# Nanobody substitutions against a winged helix-turn-helix transcriptional regulator from Eubacteriales

Target sequence: MTQKNDFYDENAELLKALSNPTRLKIICLLSENKCNVVSIETSLGIKQSNISRQLFVLKSAGIVKGEREGNEIFYEIINEKVIRLVNCLEN

Starting nanobody, numbered sequentially along the chain: QVQLQESGGGLVQAGGSLRLSCAASGNTISDLLVGWYRQAPGKEREFVAGIGPTITEYADSVKGRFTISRDNAKNTVYLQMNSLKPEDTAVYYCAADDQEIGRLYWGQGTQVTVSS

Co-folded model of the target and the binder:
């Protein structure tokens, strides 16, 4: 029961991080391929400052990480439950 | 309800330093995701730096020159800006994101002008 409470607290925090239309759109893009901020901006038509803010929220929740590749930073989903959740919502 | 007040902006010569402050009232800043953003005339607002409970993040353009920090006792987030360049000239805004209630709060902004 104690571990069950930690389970609910942790997953509630995860779901709060996903409860935003822009963050969901970003996650859907990243579920297909890792992306840099320019690619996300081009795909969603959302300003880079907003995308950067949403990525910060997703990173803080442990959902995505950024990796430097050359002169760019690429983001990818690192939480497997989020990948499954997005597939469920899309299908 | 969270209120944010920026301070510490001003005129400085290139190569100089400034420290911006974002003082919060109405809630504890340690529970929030806090970021600094800037907007130069005629340009879009851009992310500068962010601080959460366990992470910090910087835009590539300021990494190594700017440092974000938090003083929970003063309920304040700081942006230490070193090696300033004319390109850093902008209005700097502090924003706090309260994930518990899904609310985003903005300060009114503080002007930073870097002369060559």
């Amino acid at each position: 029961m104690t571990q069950k409470n930690d389970f609910y607290d942790e997953n509630a925090e995860l779901l709060k991080a996903l409860s935003n239309p822009t963050r969901l759109k970003i996650i859907c893009l990243l579920s297909e391929n890792k992306c840099n901020v320019v690619s996300i901006e081009t795909s969603l038509g959302i300003k880079q400052s907003n995308i950067s803010r949403q990525l910060f929220v997703l990173k803080s929740a442990g959902i995505v990480k950024g990796e430097r590749e050359g002169n760019e930073i690429f983001y990818e989903i690192i939480n497997e439950k989020v990948i499954r959740l997005v597939n469920c919502l899309e299908n | 309800q969270v209120q944010l007040q920026e301070s510490g902006g001003g005129l400085v010569q290139a190569g100089g330093s400034l420290r911006l402050s974002c003082a919060a009232s109405g809630n504890t800043i340690s529970d929030l995701l806090v970021g600094w953003y800037r907007q130069a005339p005629g340009k879009e607002r851009e992310f500068v730096a962010g601080i959460g409970p366990t992470i910090t993040e910087y835009a590539d353009s300021v990494k190594g020159r700017f440092t974000i920090s938090r003083d929970n006792a003063k309920n304040t987030v700081y942006l230490q800006m070193n090696s300033l360049k004319p390109e850093d000239t902008a209005v700097y805004y502090c924003a706090a994101d309260d994930q518990e209630i899904g609310r985003l709060y903005w300060g009114q902004g503080t002007q930073v002008t870097v002369s060559s």

All structures were computed, and the binding outcomes drawn from them are predictions rather than measurements.

## CDR2 beside the target's F56 and S60

In the first step, G52->S in the binder's CDR2 gave improved predicted binding. Glycine had only grazed the target's F56, whereas serine packed against that ring and hydrogen-bonded to the target's S60. The binder's nearby T54 also gained hydrogen bonds to the side chain and backbone of S60. A small hydroxyl side chain appeared to suit this partly aromatic, partly polar patch, and the variant became the working design.

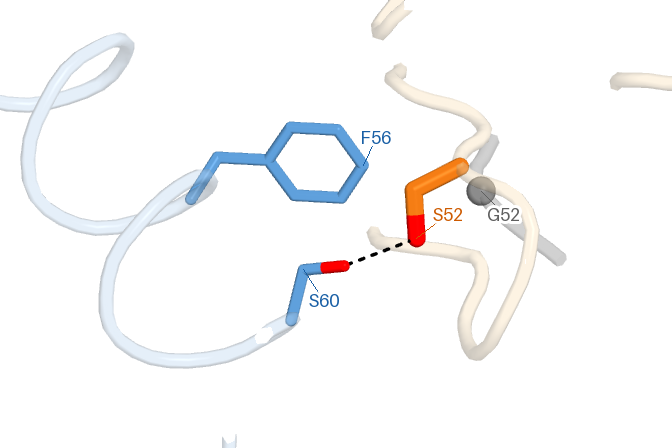
G52->S beside the target's F56 and S60, with the old side chain in gray, the new one in orange and target residues in blue. Throughout, dashed lines are the polar contacts of just the one model drawn; the discussion ignores those that don't recur across predictions.

The S52->W variant was predicted to be a much poorer binder. It could not be placed reliably on the target, so its contacts were unknown. Tryptophan was probably too large for the space serine had occupied beside the target's F56 and S60. Serine was retained.

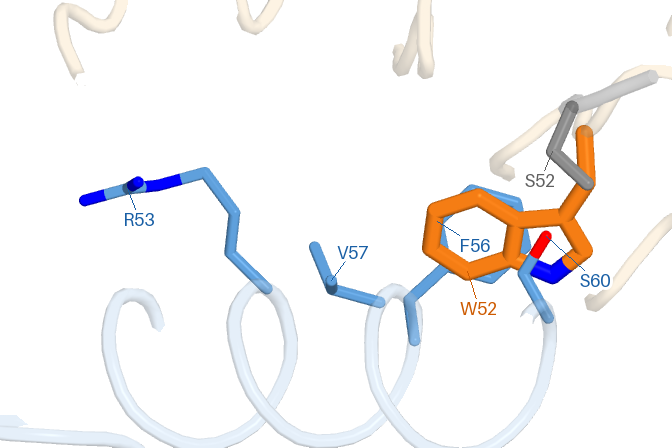
S52->W laid onto the earlier design's pose, with the target's R53, F56, V57 and S60.

## The CDR loops along the target's helices

E57->D/Q99->V was classed as strongly affinity-enhancing in the model. In CDR2, the shorter aspartate kept glutamate's salt bridge to the target's K59 and its packing on F56, but no longer packed against K59. In CDR3, valine gave up glutamine's hydrogen bond to the target's R23, stayed against the target's V57 and added packing on K16. A compact hydrophobic group plausibly suited the surface offered by a valine and the aliphatic stem of a lysine. This step did not separate the substitutions, and both entered the working design.

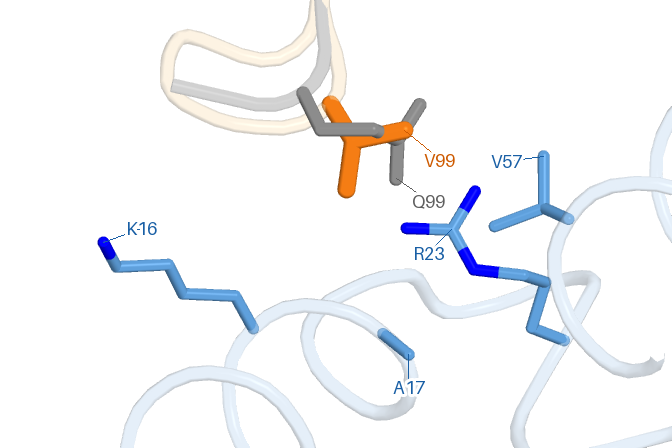
Q99->V with the target's K16, A17, R23 and V57.

For L33->M/D57->Y/D97->W/L104->F, the model indicated severely impaired binding, and no dependable complex emerged. The binder's L33 in CDR1 had rested on the target's F56 and V57, and its L104 in CDR3 on R53. Replacing the binder's D57 and D97 with aromatics removed the charges that had paired with the target's K59 and R53. Lost salt bridges and added bulk were both possible causes, and the set was discarded.

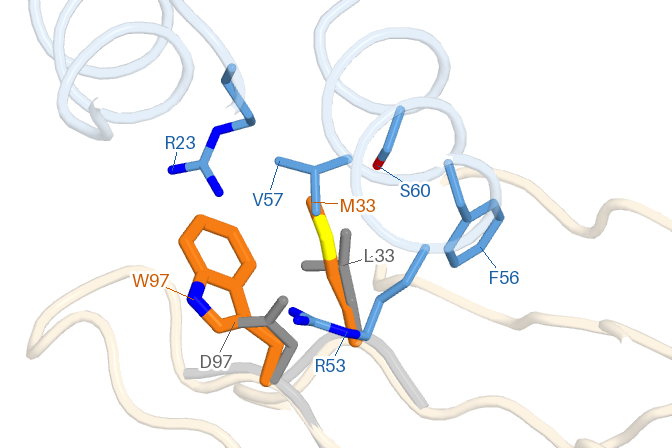
L33->M and D97->W laid onto the earlier design's pose, with the target's R23, R53, F56, V57 and S60.

The modeled verdict on G50->F/V99->D/E100->D/L104->Q was a far weaker binder, again without a reliable position on the target. The set placed a large ring at a CDR2 position close to the target's F56 and shortened the acid that had paired with the target's K16. It also made the hydrophobic binder positions 99 and 104 charged and polar, respectively. No single cause could be identified, and the working design stood.

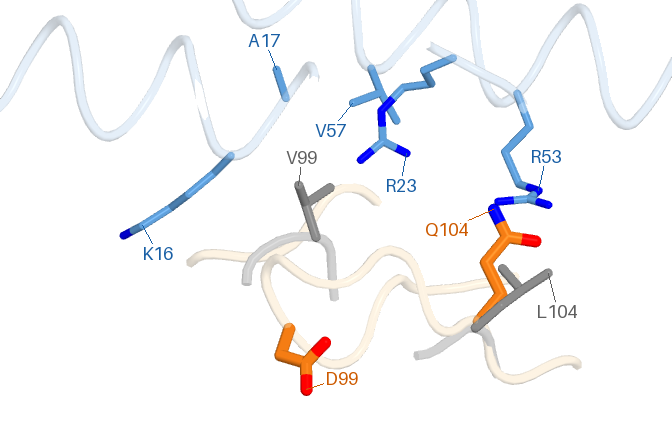
V99->D and L104->Q laid onto the earlier design's pose, with the target's K16, A17, R23, R53 and V57.

The double reversion S52->G/V99->Q was computed to reduce affinity sharply. Glutamine recovered its hydrogen bond to the target's R23 but lost valine's packing on K16 and V57. Glycine again only brushed the target's F56, and binder positions 52 and 54 stopped bonding to S60. A regained backbone hydrogen bond between framework R45 and the target's S49 did not compensate. Since the variant differed from the start only by E57->D, that substitution seemed unable to account for the earlier gains alone. The reversions were dropped.

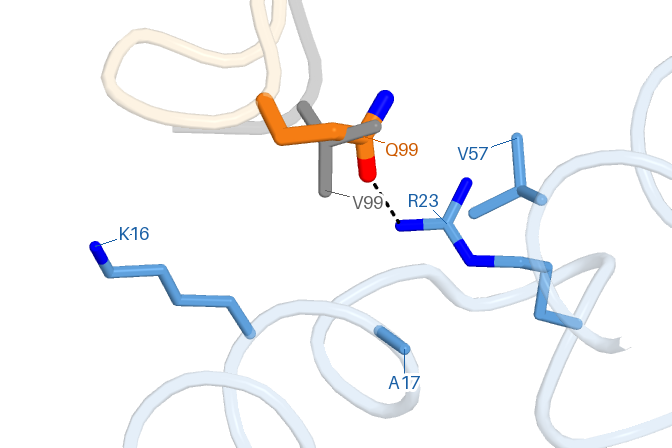
V99->Q with the target's K16, A17, R23 and V57.

## CDR3 at the target's K16

Modeling of E100->V showed impaired binding. Valine still packed on the target's K16 and removed an unfavorable approach between the binder's glutamate and the target's E13, but it could not form the salt bridge to K16. That charge pair was apparently worth more than relief from the repulsion, and E100 was kept.

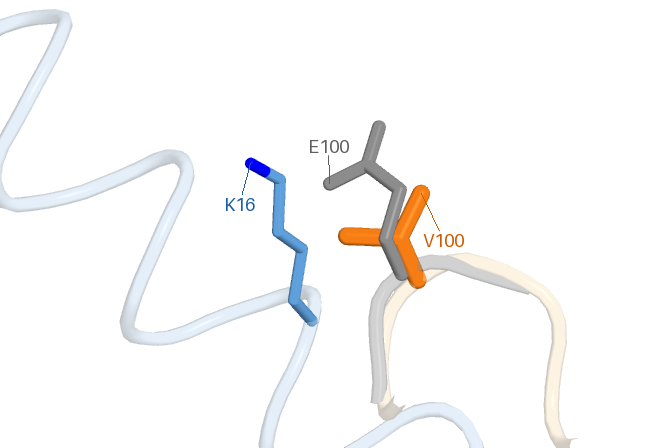
E100->V beside the target's K16.

## CDR2 and the surface around the target's F56

The I51->V/S52->H variant was a much poorer binder by prediction. Binder position 51 remained only marginally in contact with the target's F56. Histidine lay against the target's S60 but lost serine's hydrogen bond to it and the packing on F56, while the binder's T54 lost its bond to the S60 side chain. Framework D60 gained contact with the target's I73. The losses pointed to a poor fit for the larger residue at 52, although it was not tested alone. Neither substitution was kept.

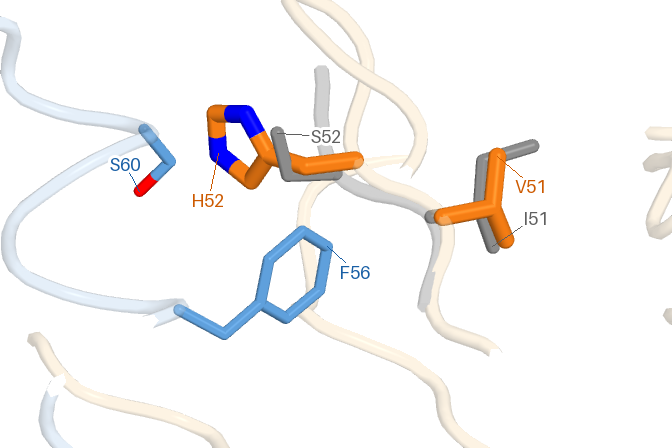
S52->H and I51->V with the target's F56 and S60.

I51->S/S52->D/T54->V/L104->S was classed as strongly affinity-reducing in the model, and its placement was uncertain. The set replaced both binder hydroxyls that had bonded to the target's S60. Valine resembles threonine in shape but has no hydroxyl, and aspartate would have brought a charge next to the target's F56. With hydrophobic bulk also removed at binder positions 51 and 104, the cause remained unresolved, and the set was rejected.

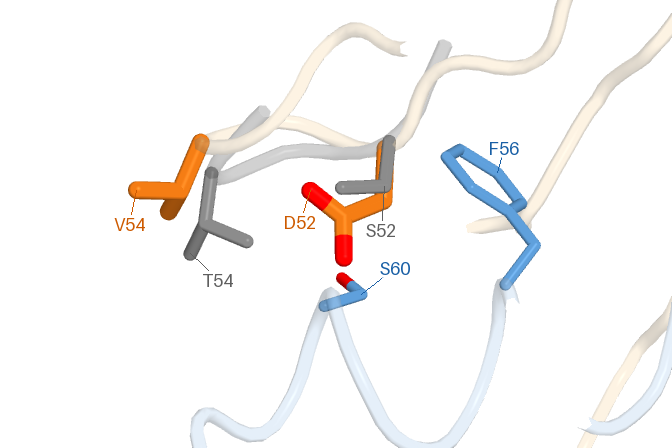
S52->D and T54->V laid onto the earlier design's pose, with the target's F56 and S60.

For S52->G/I55->H/D57->Y/V99->L, the model returned greatly impaired binding and no trustworthy arrangement. The binder's I55 had packed across the target's F56, K59 and S60, a role that a polar ring might fill poorly. The variant also lacked the hydroxyl directed at S60 and the acid paired with K59, and carried a larger side chain at binder position 99. Any of these could have contributed, and none was adopted.

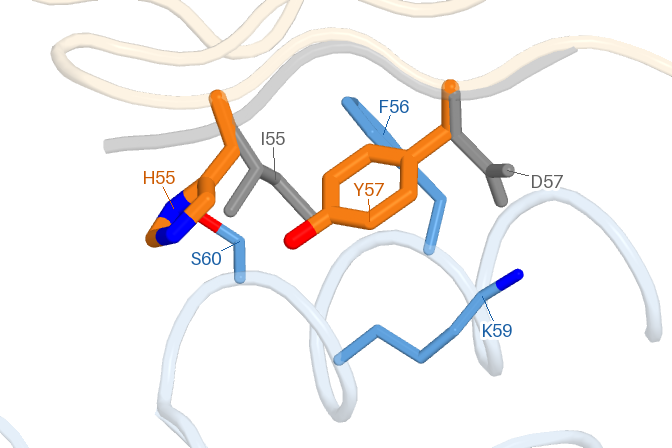
D57->Y and I55->H laid onto the earlier design's pose, with the target's F56, K59 and S60.

## CDR3 at the target's R53, and the adjoining loops

The L104->E variant was predicted to be a roughly equivalent binder. Glutamate packed on the target's R53, as leucine had, and added a salt bridge to it. The binder's D97 also gained packing on that arginine. The cost of stripping water from a charged group may have offset the new attraction. The working design retained leucine.

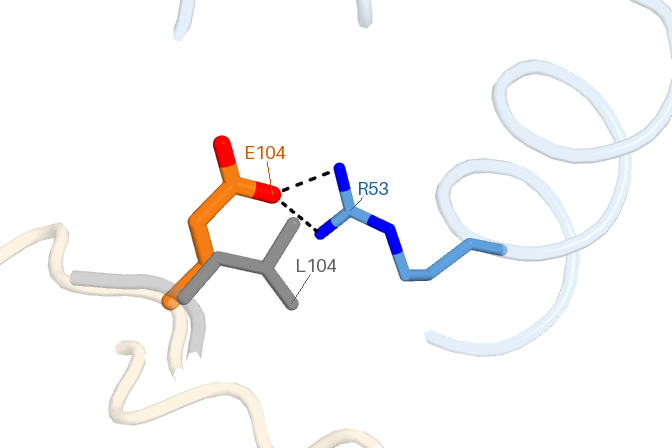
L104->E beside the target's R53.

S52->G on its own was computed to be affinity-reducing. Close packing on the target's F56 was lost, along with the hydrogen bonds from binder positions 52 and 54 to the target's S60, although the binder's L33 gained contact with S60. The decline was smaller than with S52->G/V99->Q, which suggested that valine at 99 made a contribution of its own. Serine stayed in place.

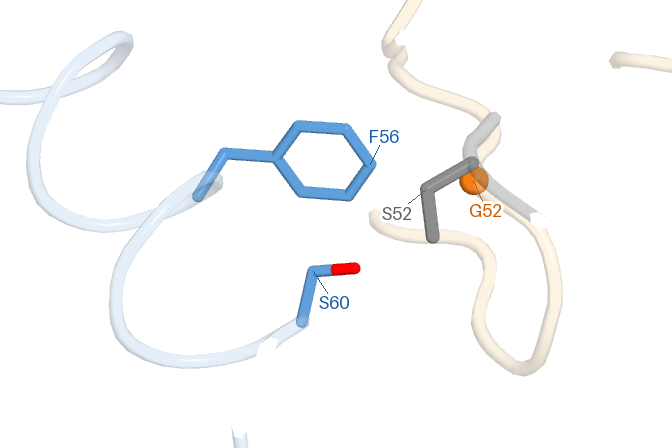
S52->G with the target's F56 and S60.

The model reported impaired binding for L104->M. Methionine packed on the target's R53 just as leucine had, so the contacts did not explain the difference. The substitution was not carried forward.

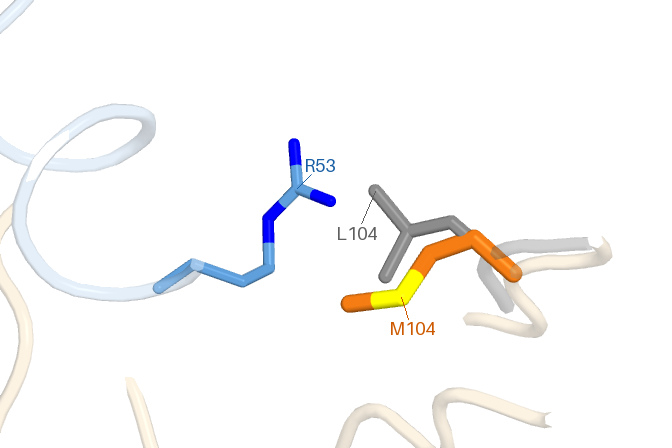
L104->M beside the target's R53.

The predicted verdict on V34->F/P53->S/R103->A/L104->E was an improved binder. Position 34 in CDR1 still only skimmed the target's F56, and binder positions 53 and 103 made no stable target contact before or after. Glutamate at 104 kept the packing on the target's R53 and hydrogen-bonded to its Q54. The binder's D97 gained packing on R53, the backbone of its A96 bonded to that arginine, and framework Y37 gained contact with the target's S49. The binder's T54 lost its bond to the side chain of the target's S60 but kept the one to the backbone.

Because L104->E alone had been about neutral, the gain seemed to need at least one other substitution, perhaps through altered loop shape or the removal of positive charge near a basic surface. All four entered the working design.

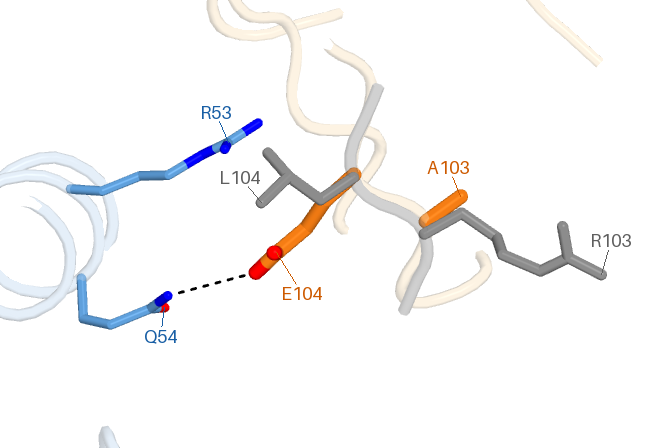
L104->E and R103->A with the target's R53 and Q54.

## Packing and charge across the central interface

I55->M/D57->N was classed as strongly affinity-reducing in the model. Methionine preserved isoleucine's contacts with the target's F56, K59 and S60. Asparagine remained against F56, but its neutral amide formed only a hydrogen bond to K59 in place of the salt bridge. The lost charge was the more evident explanation, though a poorer fit of methionine could not be excluded. The pair was rejected.

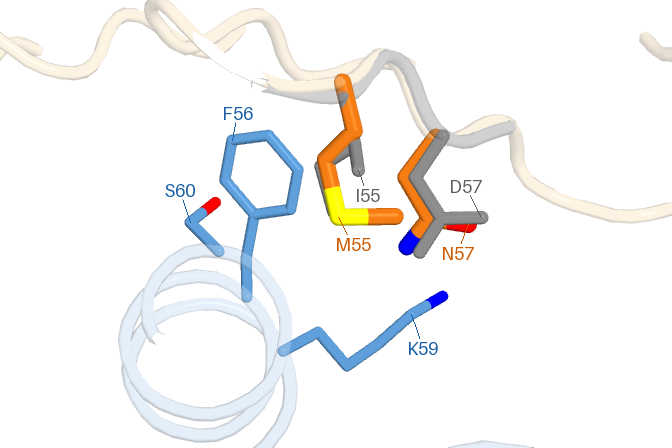
I55->M and D57->N with the target's F56, K59 and S60.

Computed binding for I51->F/S52->I/D57->N/Y105->K was severely impaired, and the complex could not be modeled with confidence. The set enlarged binder positions 51 and 52 near the target's F56 and removed both a hydroxyl bonded to S60 and the charge facing K59. In CDR3, Y105 had bonded through its backbone to the target's R53, and lysine would have brought a like charge toward that arginine. These effects could not be separated, and the working design was unchanged.

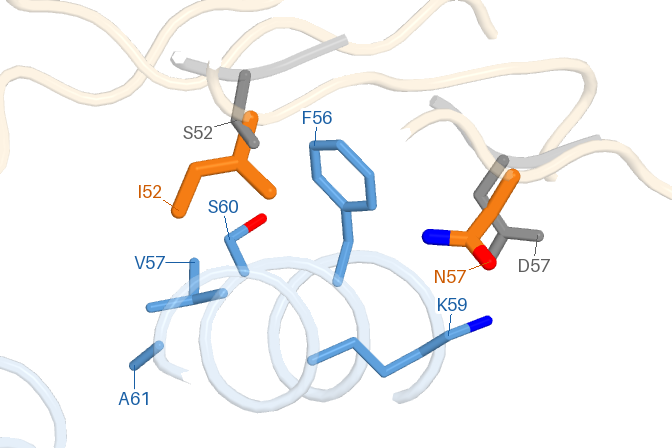
S52->I and D57->N laid onto the earlier design's pose, with the target's F56, V57, K59, S60 and A61.

The F34->K/G50->D/T54->Q/V99->F variant was predicted to be a far weaker binder and had no well-defined position on the target. It introduced charges at binder positions 34 and 50, on the fringe of the target's F56, and lengthened the residue that had bonded to the S60 backbone. Phenylalanine may also have crowded the site valine had occupied against the target's K16 and V57. None of the substitutions was kept.

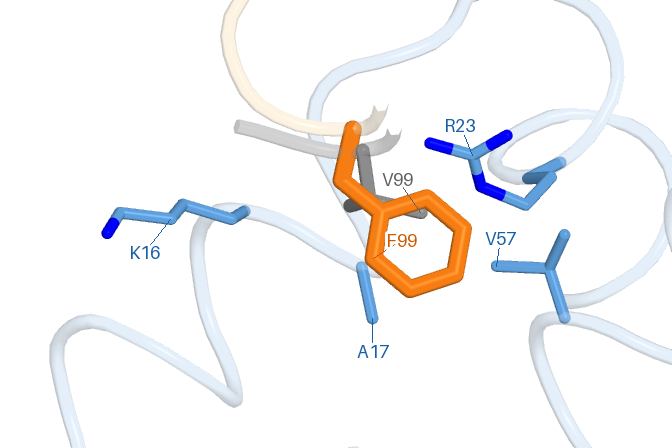
V99->F laid onto the earlier design's pose, with the target's K16, A17, R23 and V57.

D97->K was computed to reduce affinity drastically, leaving no credible bound arrangement. The CDR3 aspartate had packed on the target's R53 and formed a salt bridge with it. Lysine presumably replaced that attraction with repulsion while adding length. This single substitution marked D97 as a key binder position, and aspartate was retained.

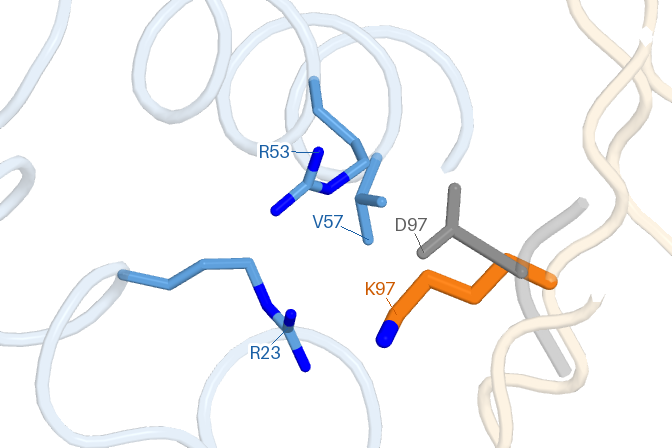
D97->K with the target's R23, R53 and V57.

For L33->I/I55->L, the model showed essentially unaltered binding. Binder position 33 still packed on the target's F56 and V57, and position 55 on F56, K59 and S60, while the binder's D97 gained contact with V57. These sites appeared to tolerate the paired exchange of similarly sized hydrophobic residues, but the variant did not replace the working design.

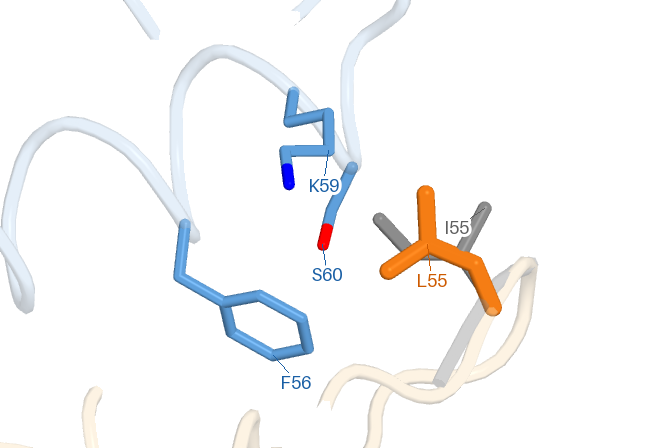
I55->L with the target's F56, K59 and S60.

## The overall interface

The best design carried V34->F/G52->S/P53->S/E57->D/Q99->V/R103->A/L104->E. It was predicted to bind far better than the starting nanobody, and its interface was modeled with confidence.

Final sequence: QVQLQESGGGLVQAGGSLRLSCAASGNTISDLLFGWYRQAPGKEREFVAGISSTITDYADSVKGRFTISRDNAKNTVYLQMNSLKPEDTAVYYCAADDVEIGAEYWGQGTQVTVSS

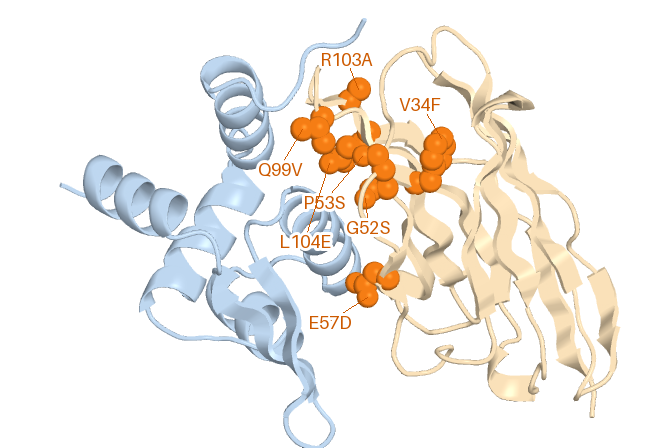
The whole final complex, with the target in pale blue, the binder in pale orange and the side chains that differ from the start as orange spheres.

The predictions favored acidic binder residues opposite the target's basic side chains: D97 at R53, E100 at K16 and D57 at K59. Single substitutions supported the first two, while the evidence for D57 came from combinations. Around the target's R53, the binder also supplied backbone hydrogen bonds from A96 and Y105 and packing from Y37, W106 and position 104, where leucine or glutamate served better than methionine. Framework D60 paired with the target's R68, though it was never varied.

Over the target's F56 and V57, the predictions favored aliphatic side chains, with leucine or isoleucine at binder positions 33 and 55, and valine at 99 reaching to the target's K16. At the target's S60, they favored small hydroxyl residues, namely serine at binder position 52, supported by T54. They disfavored glycine or a bulky residue at 52, positive charge facing the target's R53, and loss of the acids paired with its lysines. Sets that put large aromatic residues at the binder's close-packed positions also fared poorly in the models, although their individual effects were unresolved.